Biochemist: The target is a bacterial DUF6883 domain-containing protein: MILPRSAEAVIDLTKLCDYCLNSEHPRGKHKARVFESSIGMTADHAEELSALILDGIRLGECYAGVEDMYGIRYFVDFTLHFREAAAEIRTAWIVRKSEGFPRLTTCYLK

The starting nanobody, numbered sequentially, is: QVQLQESGGGLVQAGGSLRLSCAASGRIPSNYSMGWFRQAPGKEREFVATVLLYSRRAVYADFVKGRFTLSRDNAKNMVYLQMNSLKPEDTAVYYCGASRASGYRISVSLVDYWGQGTQVTVSS

The predicted pose of the binder on its target:
Amino acid sequence: MILPRSAEAVIDLTKLCDYCLNSEHPRGKHKARVFESSIGMTADHAEELSALILDGIRLGECYAGVEDMYGIRYFVDFTLHFREAAAEIRTAWIVRKSEGFPRLTTCYLK
Amino acid sequence: QVQLQESGGGLVQAGGSLRLSCAASGRIPSNYSMGWFRQAPGKEREFVATVLLYSRRAVYADFVKGRFTLSRDNAKNMVYLQMNSLKPEDTAVYYCGASRASGYRISVSLVDYWGQGTQVTVSS
């Protein structure tokens, strides 16, 4: 399936630069290290990663997760291309009941 | 803090053209999304066109696709809306909006900074 309302998906940049790509984050550092070791992507590339994710999810394979008190969660997987490298990325999304559009919760290389 | 000021509105006959401009104070981070929204009398404010500043790829509401073109001038901190083939139903106050969230299409609820608006009136 395709991510519902994928054209309206949004990313808070701090999710990328402070967590997913932050090699010093207590919980995200392992994800960040894989981004760097696999494709050379670091926190300095957060703006580019956000655009690559927003483009990739339009055609990426979407998997519905669970609904909870915050909303409905989804995963979208696709091939991420950066410079001369490529890797499979998983992006996680929430469609909050108060918002109705997808917002990125995390991402990591598979 | 971002301050936005629109210009270029006015009265035009159906089939005519207008170019709206939005001047932004200071530098706008490239992770922001910016664009245009409109509000006709008695209606809710609605999305017209937005761009993710990093990628420069604009997206448009279905009702304006093909007639309007969003562009920008980074050196001048300007965003434009070229409006062609205007119809009476395009009559509205047009607002420049900016969001700190990155996205191609930004909902009204995500806009963090609004301009004052500029009136566009299209007569038959």
């Amino acid at each position: 399936m395709i991510l519902p309302r994928s054209a309206e998906a949004v990313i808070d940049l701090t999710k990328l630069c402070d967590y997913c790509l932050n090699s010093e984050h207590p919980r995200g550092k392992h994800k960040a290290r894989v981004f760097e070791s696999s494709i050379g992507m670091t926190a300095d590339h957060a703006e580019e990663l956000s655009a690559l994710i927003l483009d990739g999810i339009r055609l990426g394979e979407c998997y519905a997760g669970v609904e909870d008190m915050y909303g409905i969660r989804y995963f979208v997987d696709f091939t991420l291309h950066f410079r001369e490298a490529a890797a499979e990325i998983r992006t996680a999304w929430i469609v909050r009941k108060s918002e109705g559009f997808p917002r990125l919760t995390t991402c990591y290389l598979k | 803090q971002v301050q936005l000021q629109e210009s270029g509105g006015g009265l035009v006959q159906a089939g005519g053209s207008l170019r709206l401009s939005c001047a932004a104070s200071g530098r706008i981070p490239s992770n922001y999304s910016m664009g245009w929204f409109r509000q006709a009398p008695g209606k809710e404010r609605e999305f017209v066109a937005t761009v993710l500043l990093y990628s420069r790829r604009a997206v448009y509401a279905d009702f304006v696709k093909g007639r309007f073109t969003l562009s920008r001038d980074n050196a001048k901190n300007m965003v434009y809306l070229q409006m062609n083939s205007l119809k009476p139903e395009d009559t509205a106050v047009y607002y420049c909006g900016a969001s700190r969230a990155s996205g191609y299409r930004i909902s009204v609820s995500l806009v963090d900074y609004w301009g004052q608006g500029t009136q566009v009136t299209v007569s038959s």

Structural biologist: All structures and binding outcomes here are predictions, with no experiments behind them.

Biochemist: What does p.Asn31Ser do in the binder's CDR1?

Structural biologist: It gives a predicted gain and becomes the template. Asparagine packs against target Leu13; serine keeps that contact and adds packing and a backbone hydrogen bond with target Glu47. The smaller side chain probably lets the loop settle closer.

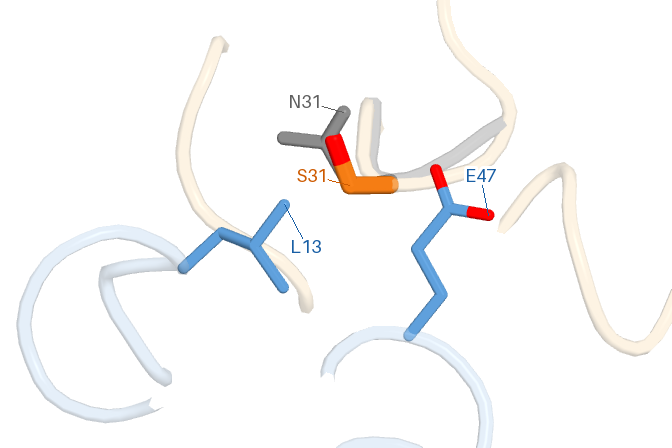
Replacement p.Asn31Ser beside target Leu13 and Glu47, with the old side chain gray, the new one orange and target residues blue. Only one of the repeated predictions is pictured each time, with dashes for its possible hydrogen bonds; some don't hold up in repeat predictions, and the text doesn't count them.

Biochemist: And p.Pro29Gln/p.Ser102Thr, in CDR1 and CDR3?

Structural biologist: Predicted affinity is far lower. In the template, Pro29 grazes target Glu47 and Ser102 forms a backbone-to-backbone hydrogen bond with target Ile11. The mutant has no reliable docked arrangement, and either replacement could be responsible.

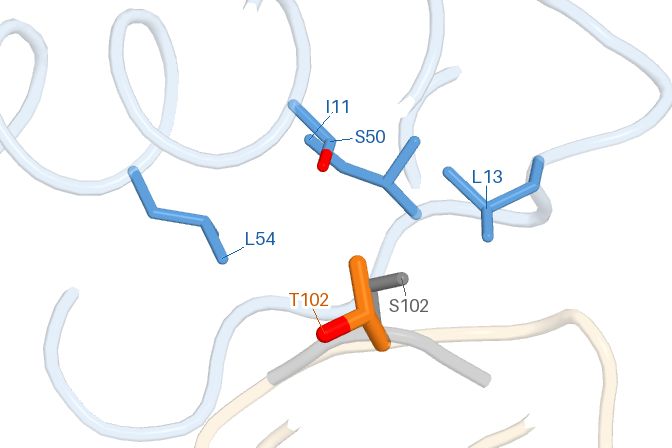
Replacement p.Ser102Thr with target Ile11, Leu13, Ser50 and Leu54.

Biochemist: What about p.Ser102Ile/p.Ile106Phe, both in CDR3?

Structural biologist: Another large predicted loss. Besides Ser102, this changes Ile106, which only brushes target Val10, and again the binder cannot be placed with confidence. Both pairs put a branched side chain beside the backbone bond at 102, but neither isolates its effect.

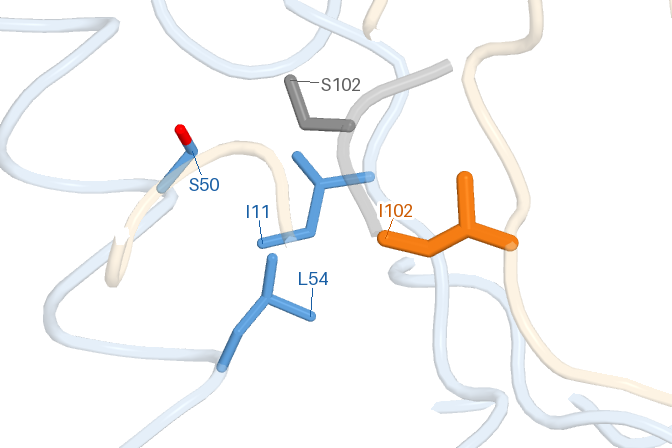
Replacement p.Ser102Ile, overlaid on the template's pose, with target Ile11, Ser50 and Leu54.

Biochemist: How does p.Ala101Val/p.Ser109Gln, also in CDR3, fare?

Structural biologist: Computed binding goes up, and both replacements enter the template. Binder Ala101 skims target Val10, Ile11 and Asp12, whereas valine packs against Val10. Glutamine likewise turns Ser109's faint contact with target Phe101 into real packing. Extra reach plausibly helps, though the credit belongs to the pair.

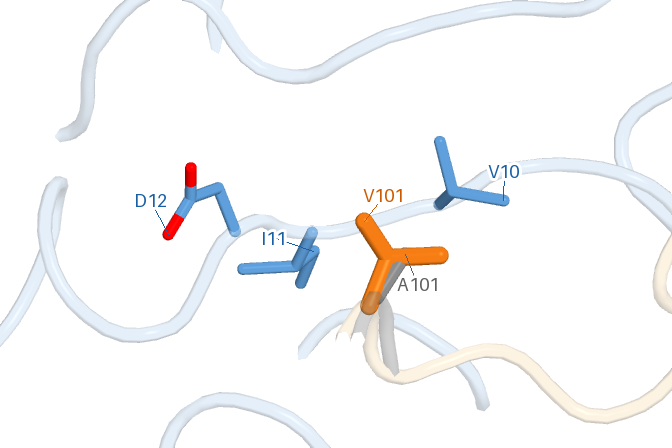
Replacement p.Ala101Val with target Val10, Ile11 and Asp12.

Biochemist: What happens with p.Ser102Arg alone?

Structural biologist: It is far inferior by the score. Arginine keeps the backbone bond to target Ile11, packs against Leu13 and Ser50, and forms a salt bridge with Glu47. Binder Arg105 and Ser107 also gain contacts. However, binder Ser30 and Ser31 lose their hydrogen bonds to Glu47, and Ser31 leaves Leu13. The long side chain seems to displace CDR1 from its partners.

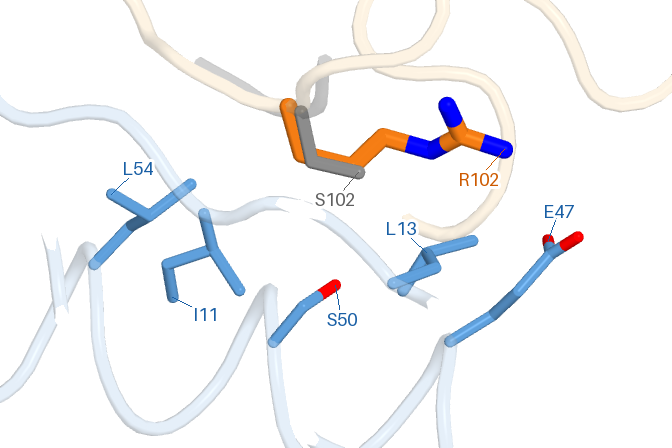
Replacement p.Ser102Arg with target Ile11, Leu13, Glu47, Ser50 and Leu54.

Biochemist: Back in CDR1, what about p.Ser31Met?

Structural biologist: Computed binding drops sharply. Methionine retains the contact with target Leu13 and the backbone bond to Glu47, but no longer packs against Glu47, and new CDR3 contacts do not compensate. Since serine also outperforms asparagine, this spot probably suits a small residue.

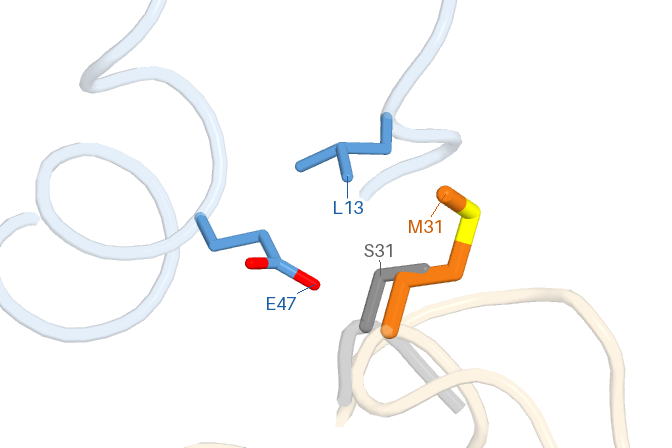
Replacement p.Ser31Met with target Leu13 and Glu47.

Biochemist: And p.Tyr54Phe/p.Ser107Thr, in CDR2 and CDR3?

Structural biologist: That is a predicted loss. Phenylalanine still lies against target Glu47, Glu48 and Ala51 but, lacking the hydroxyl, loses tyrosine's hydrogen bond to Glu48. Position 107 makes only glancing contacts either way. Binder Gln109 shifts from target Phe101 toward Ser98 and Glu99, while packing on target Ala51 by binder Leu52 and on Asp55 by Tyr104 disappears. The hydroxyl may matter, but the effects cannot be separated.

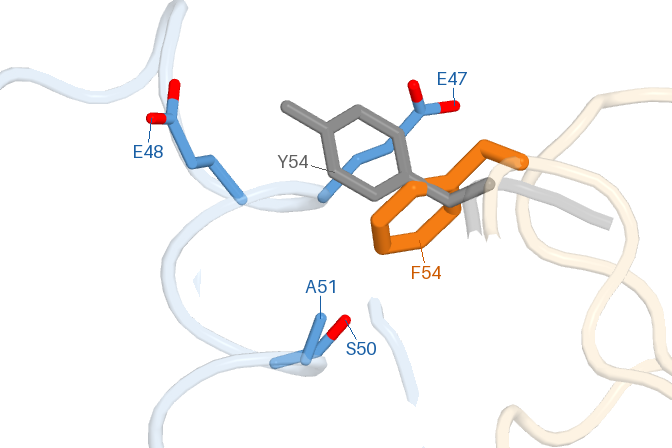
Replacement p.Tyr54Phe with target Glu47, Glu48, Ser50 and Ala51.

Biochemist: What does p.Leu110Val do in CDR3?

Structural biologist: Predicted affinity is higher, so this mutant becomes the template. Leucine packs against target Val10 and Phe101, valine only against Phe101. Meanwhile, binder Ser107 gains packing on Phe101, and Gln109 hydrogen-bonds to the backbone of target Ser98. A shorter side chain may let its neighbours approach that target loop.

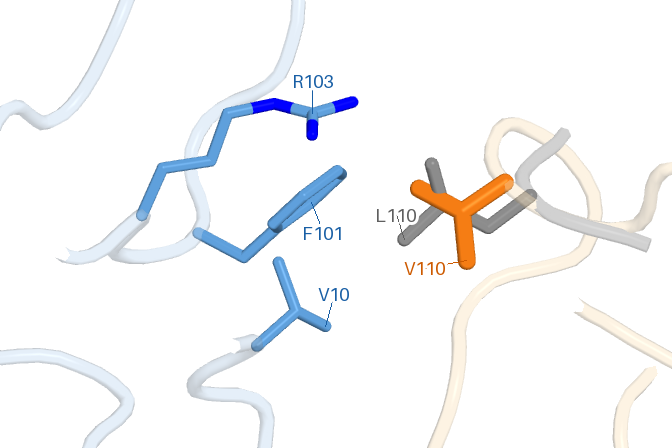
Replacement p.Leu110Val with target Val10, Phe101 and Arg103.

Biochemist: How about p.Arg57Lys in CDR2?

Structural biologist: Computed binding goes down. Both residues form a salt bridge with target Asp55, so the contacts do not explain it. Arginine's broad guanidinium group might engage the carboxylate better.

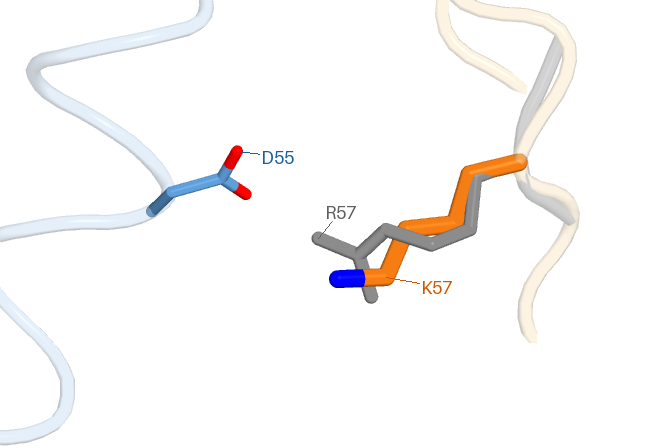
Replacement p.Arg57Lys with target Asp55.

Biochemist: And p.Gly103Ser in CDR3?

Structural biologist: The predicted loss is large. Glycine lightly touches target Ala9 and Leu54, while serine hydrogen-bonds to the Ala9 backbone and packs against Val10. Those added contacts leave the loss unexplained; perhaps the loop needs a backbone shape that glycine adopts more easily.

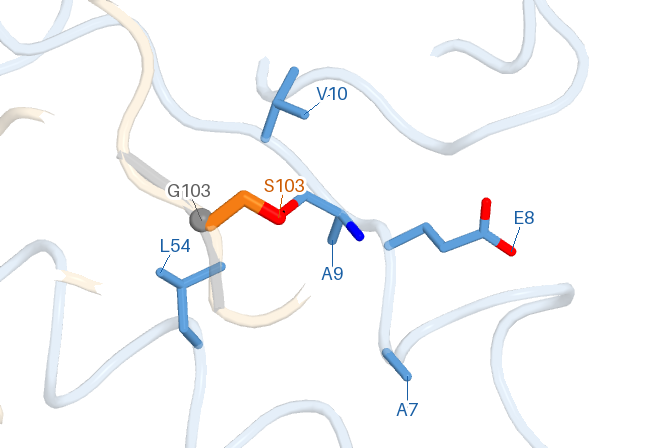
Replacement p.Gly103Ser with target Ala7, Glu8, Ala9, Val10 and Leu54.

Biochemist: What comes of p.Gln109His, in the same loop?

Structural biologist: It is inferior by the score. Glutamine bonds to the target Ser98 backbone and packs against Phe101, whereas histidine holds no lasting contact. Its stiffer ring probably cannot match the flexible amide's reach. Binder Arg57 also ends up near the like-charged target Arg58.

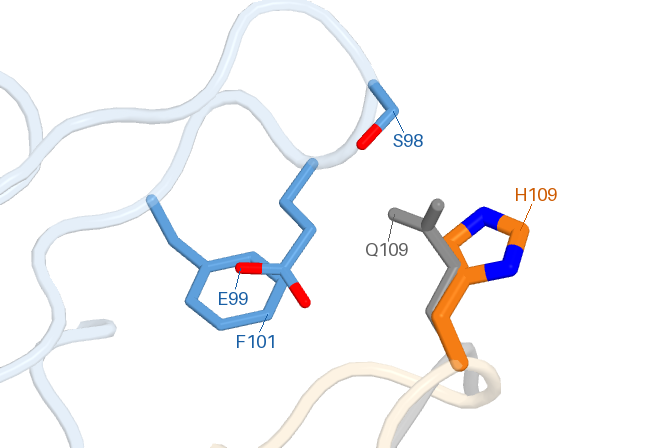
Replacement p.Gln109His with target Ser98, Glu99 and Phe101.

Biochemist: What about p.Val101Trp in CDR3?

Structural biologist: Predicted affinity is essentially unchanged, and the template keeps valine. Tryptophan extends the packing from target Val10 to Ile11, Asp12 and Arg103, but binder Leu52 loses target Ala51 and Tyr104 loses its packing on Asp55. There appears to be room for bulk, with gains here offset along the target helix.

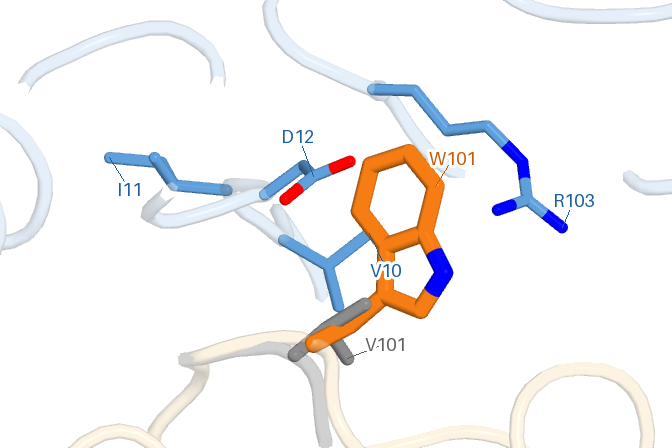
Replacement p.Val101Trp with target Val10, Ile11, Asp12 and Arg103.

Biochemist: And p.Tyr54Ile in CDR2?

Structural biologist: Predicted affinity is lower. Tyrosine covers target Glu47, Glu48 and Ala51, while isoleucine reaches only Glu47. Binder Ser31 also loses its backbone bond to Glu47, and Gln109 its packing on target Phe101. A broad ring seems better suited to this helical surface.

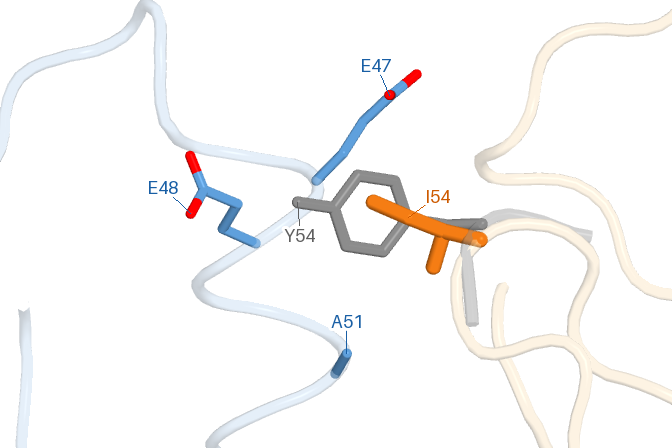
Replacement p.Tyr54Ile with target Glu47, Glu48 and Ala51.

Biochemist: How does p.Val101Ile/p.Tyr104Leu do in CDR3?

Structural biologist: Computed binding falls steeply. Isoleucine adds target Ile11 to the Val10 contact, but leucine keeps only target Leu54 of tyrosine's two partners, losing Asp55. Binder Ser31's bond to target Glu47 goes too. With tryptophan tolerated at binder position 101, I suspect the lost tyrosine, though it is not tested alone.

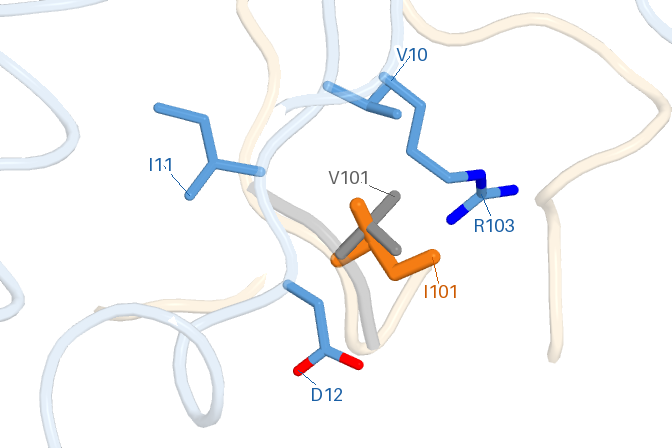
Replacement p.Val101Ile with target Val10, Ile11, Asp12 and Arg103.

Biochemist: What about p.Ser30Tyr/p.Ser102Tyr, in CDR1 and CDR3?

Structural biologist: This mutant is markedly inferior by the score. Tyr30 loses serine's hydrogen bond to target Glu47 and finds no stable partner. Tyr102 keeps the Ile11 backbone bond and adds packing on target Ser50 and Leu54, but binder Ser31, Leu52 and Tyr54 each lose a contact. Either ring could be crowding the interface.

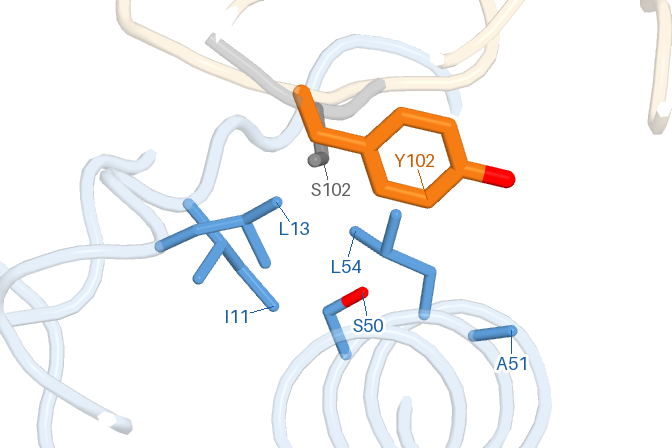
Replacement p.Ser102Tyr with target Ile11, Leu13, Ser50, Ala51 and Leu54.

Biochemist: And p.Gly103Ile/p.Val110Tyr in CDR3?

Structural biologist: A large predicted loss, with no trustworthy placement of the binder. It enlarges both the glycine near target Ala9 and Leu54 and the valine against target Phe101. Single replacements favor the smaller residue at each position, so both may contribute.

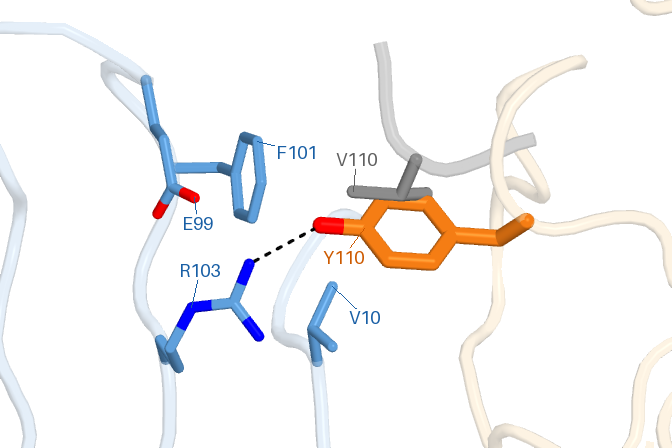
Replacement p.Val110Tyr with target Val10, Glu99, Phe101 and Arg103.

Biochemist: Which design is best overall?

Structural biologist: The template carrying p.Asn31Ser/p.Ala101Val/p.Ser109Gln/p.Leu110Val, with a confidently modelled interface and predicted affinity far above the start: QVQLQESGGGLVQAGGSLRLSCAASGRIPSSYSMGWFRQAPGKEREFVATVLLYSRRAVYADFVKGRFTLSRDNAKNMVYLQMNSLKPEDTAVYYCGASRVSGYRISVQVVDYWGQGTQVTVSS

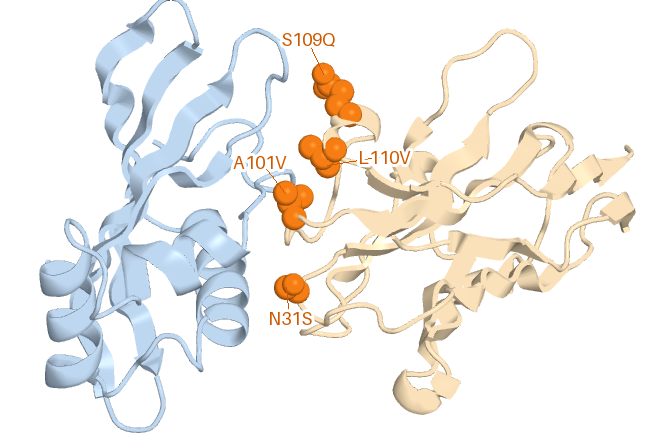
The final complex, with the target pale blue, the binder pale orange and side chains differing from the start as orange spheres.

Biochemist: So what does this target want from a binder?

Structural biologist: Along the target's Glu47 to Asp55 helix, the predictions favor small serines at binder positions 30 and 31 bonding to Glu47, tyrosines at 54 and 104 covering the surface, and Arg57 pairing with Asp55. Leu52, against target Ala51, and Arg105, against target Glu8, also contribute contacts but are never varied.

Beside target Ala9 to Ile11, they favor binder Ser102 with its backbone bond, glycine at 103, and valine at 101, where tryptophan does about as well. Around target Phe101, they favor a flexible glutamine at 109 and a compact valine at 110.

They argue against enlarging binder positions 31, 102 or 103, giving up either tyrosine, or swapping Arg57 for lysine. Avoid judging a replacement by its own new contacts, because here they often come at a neighbour's expense.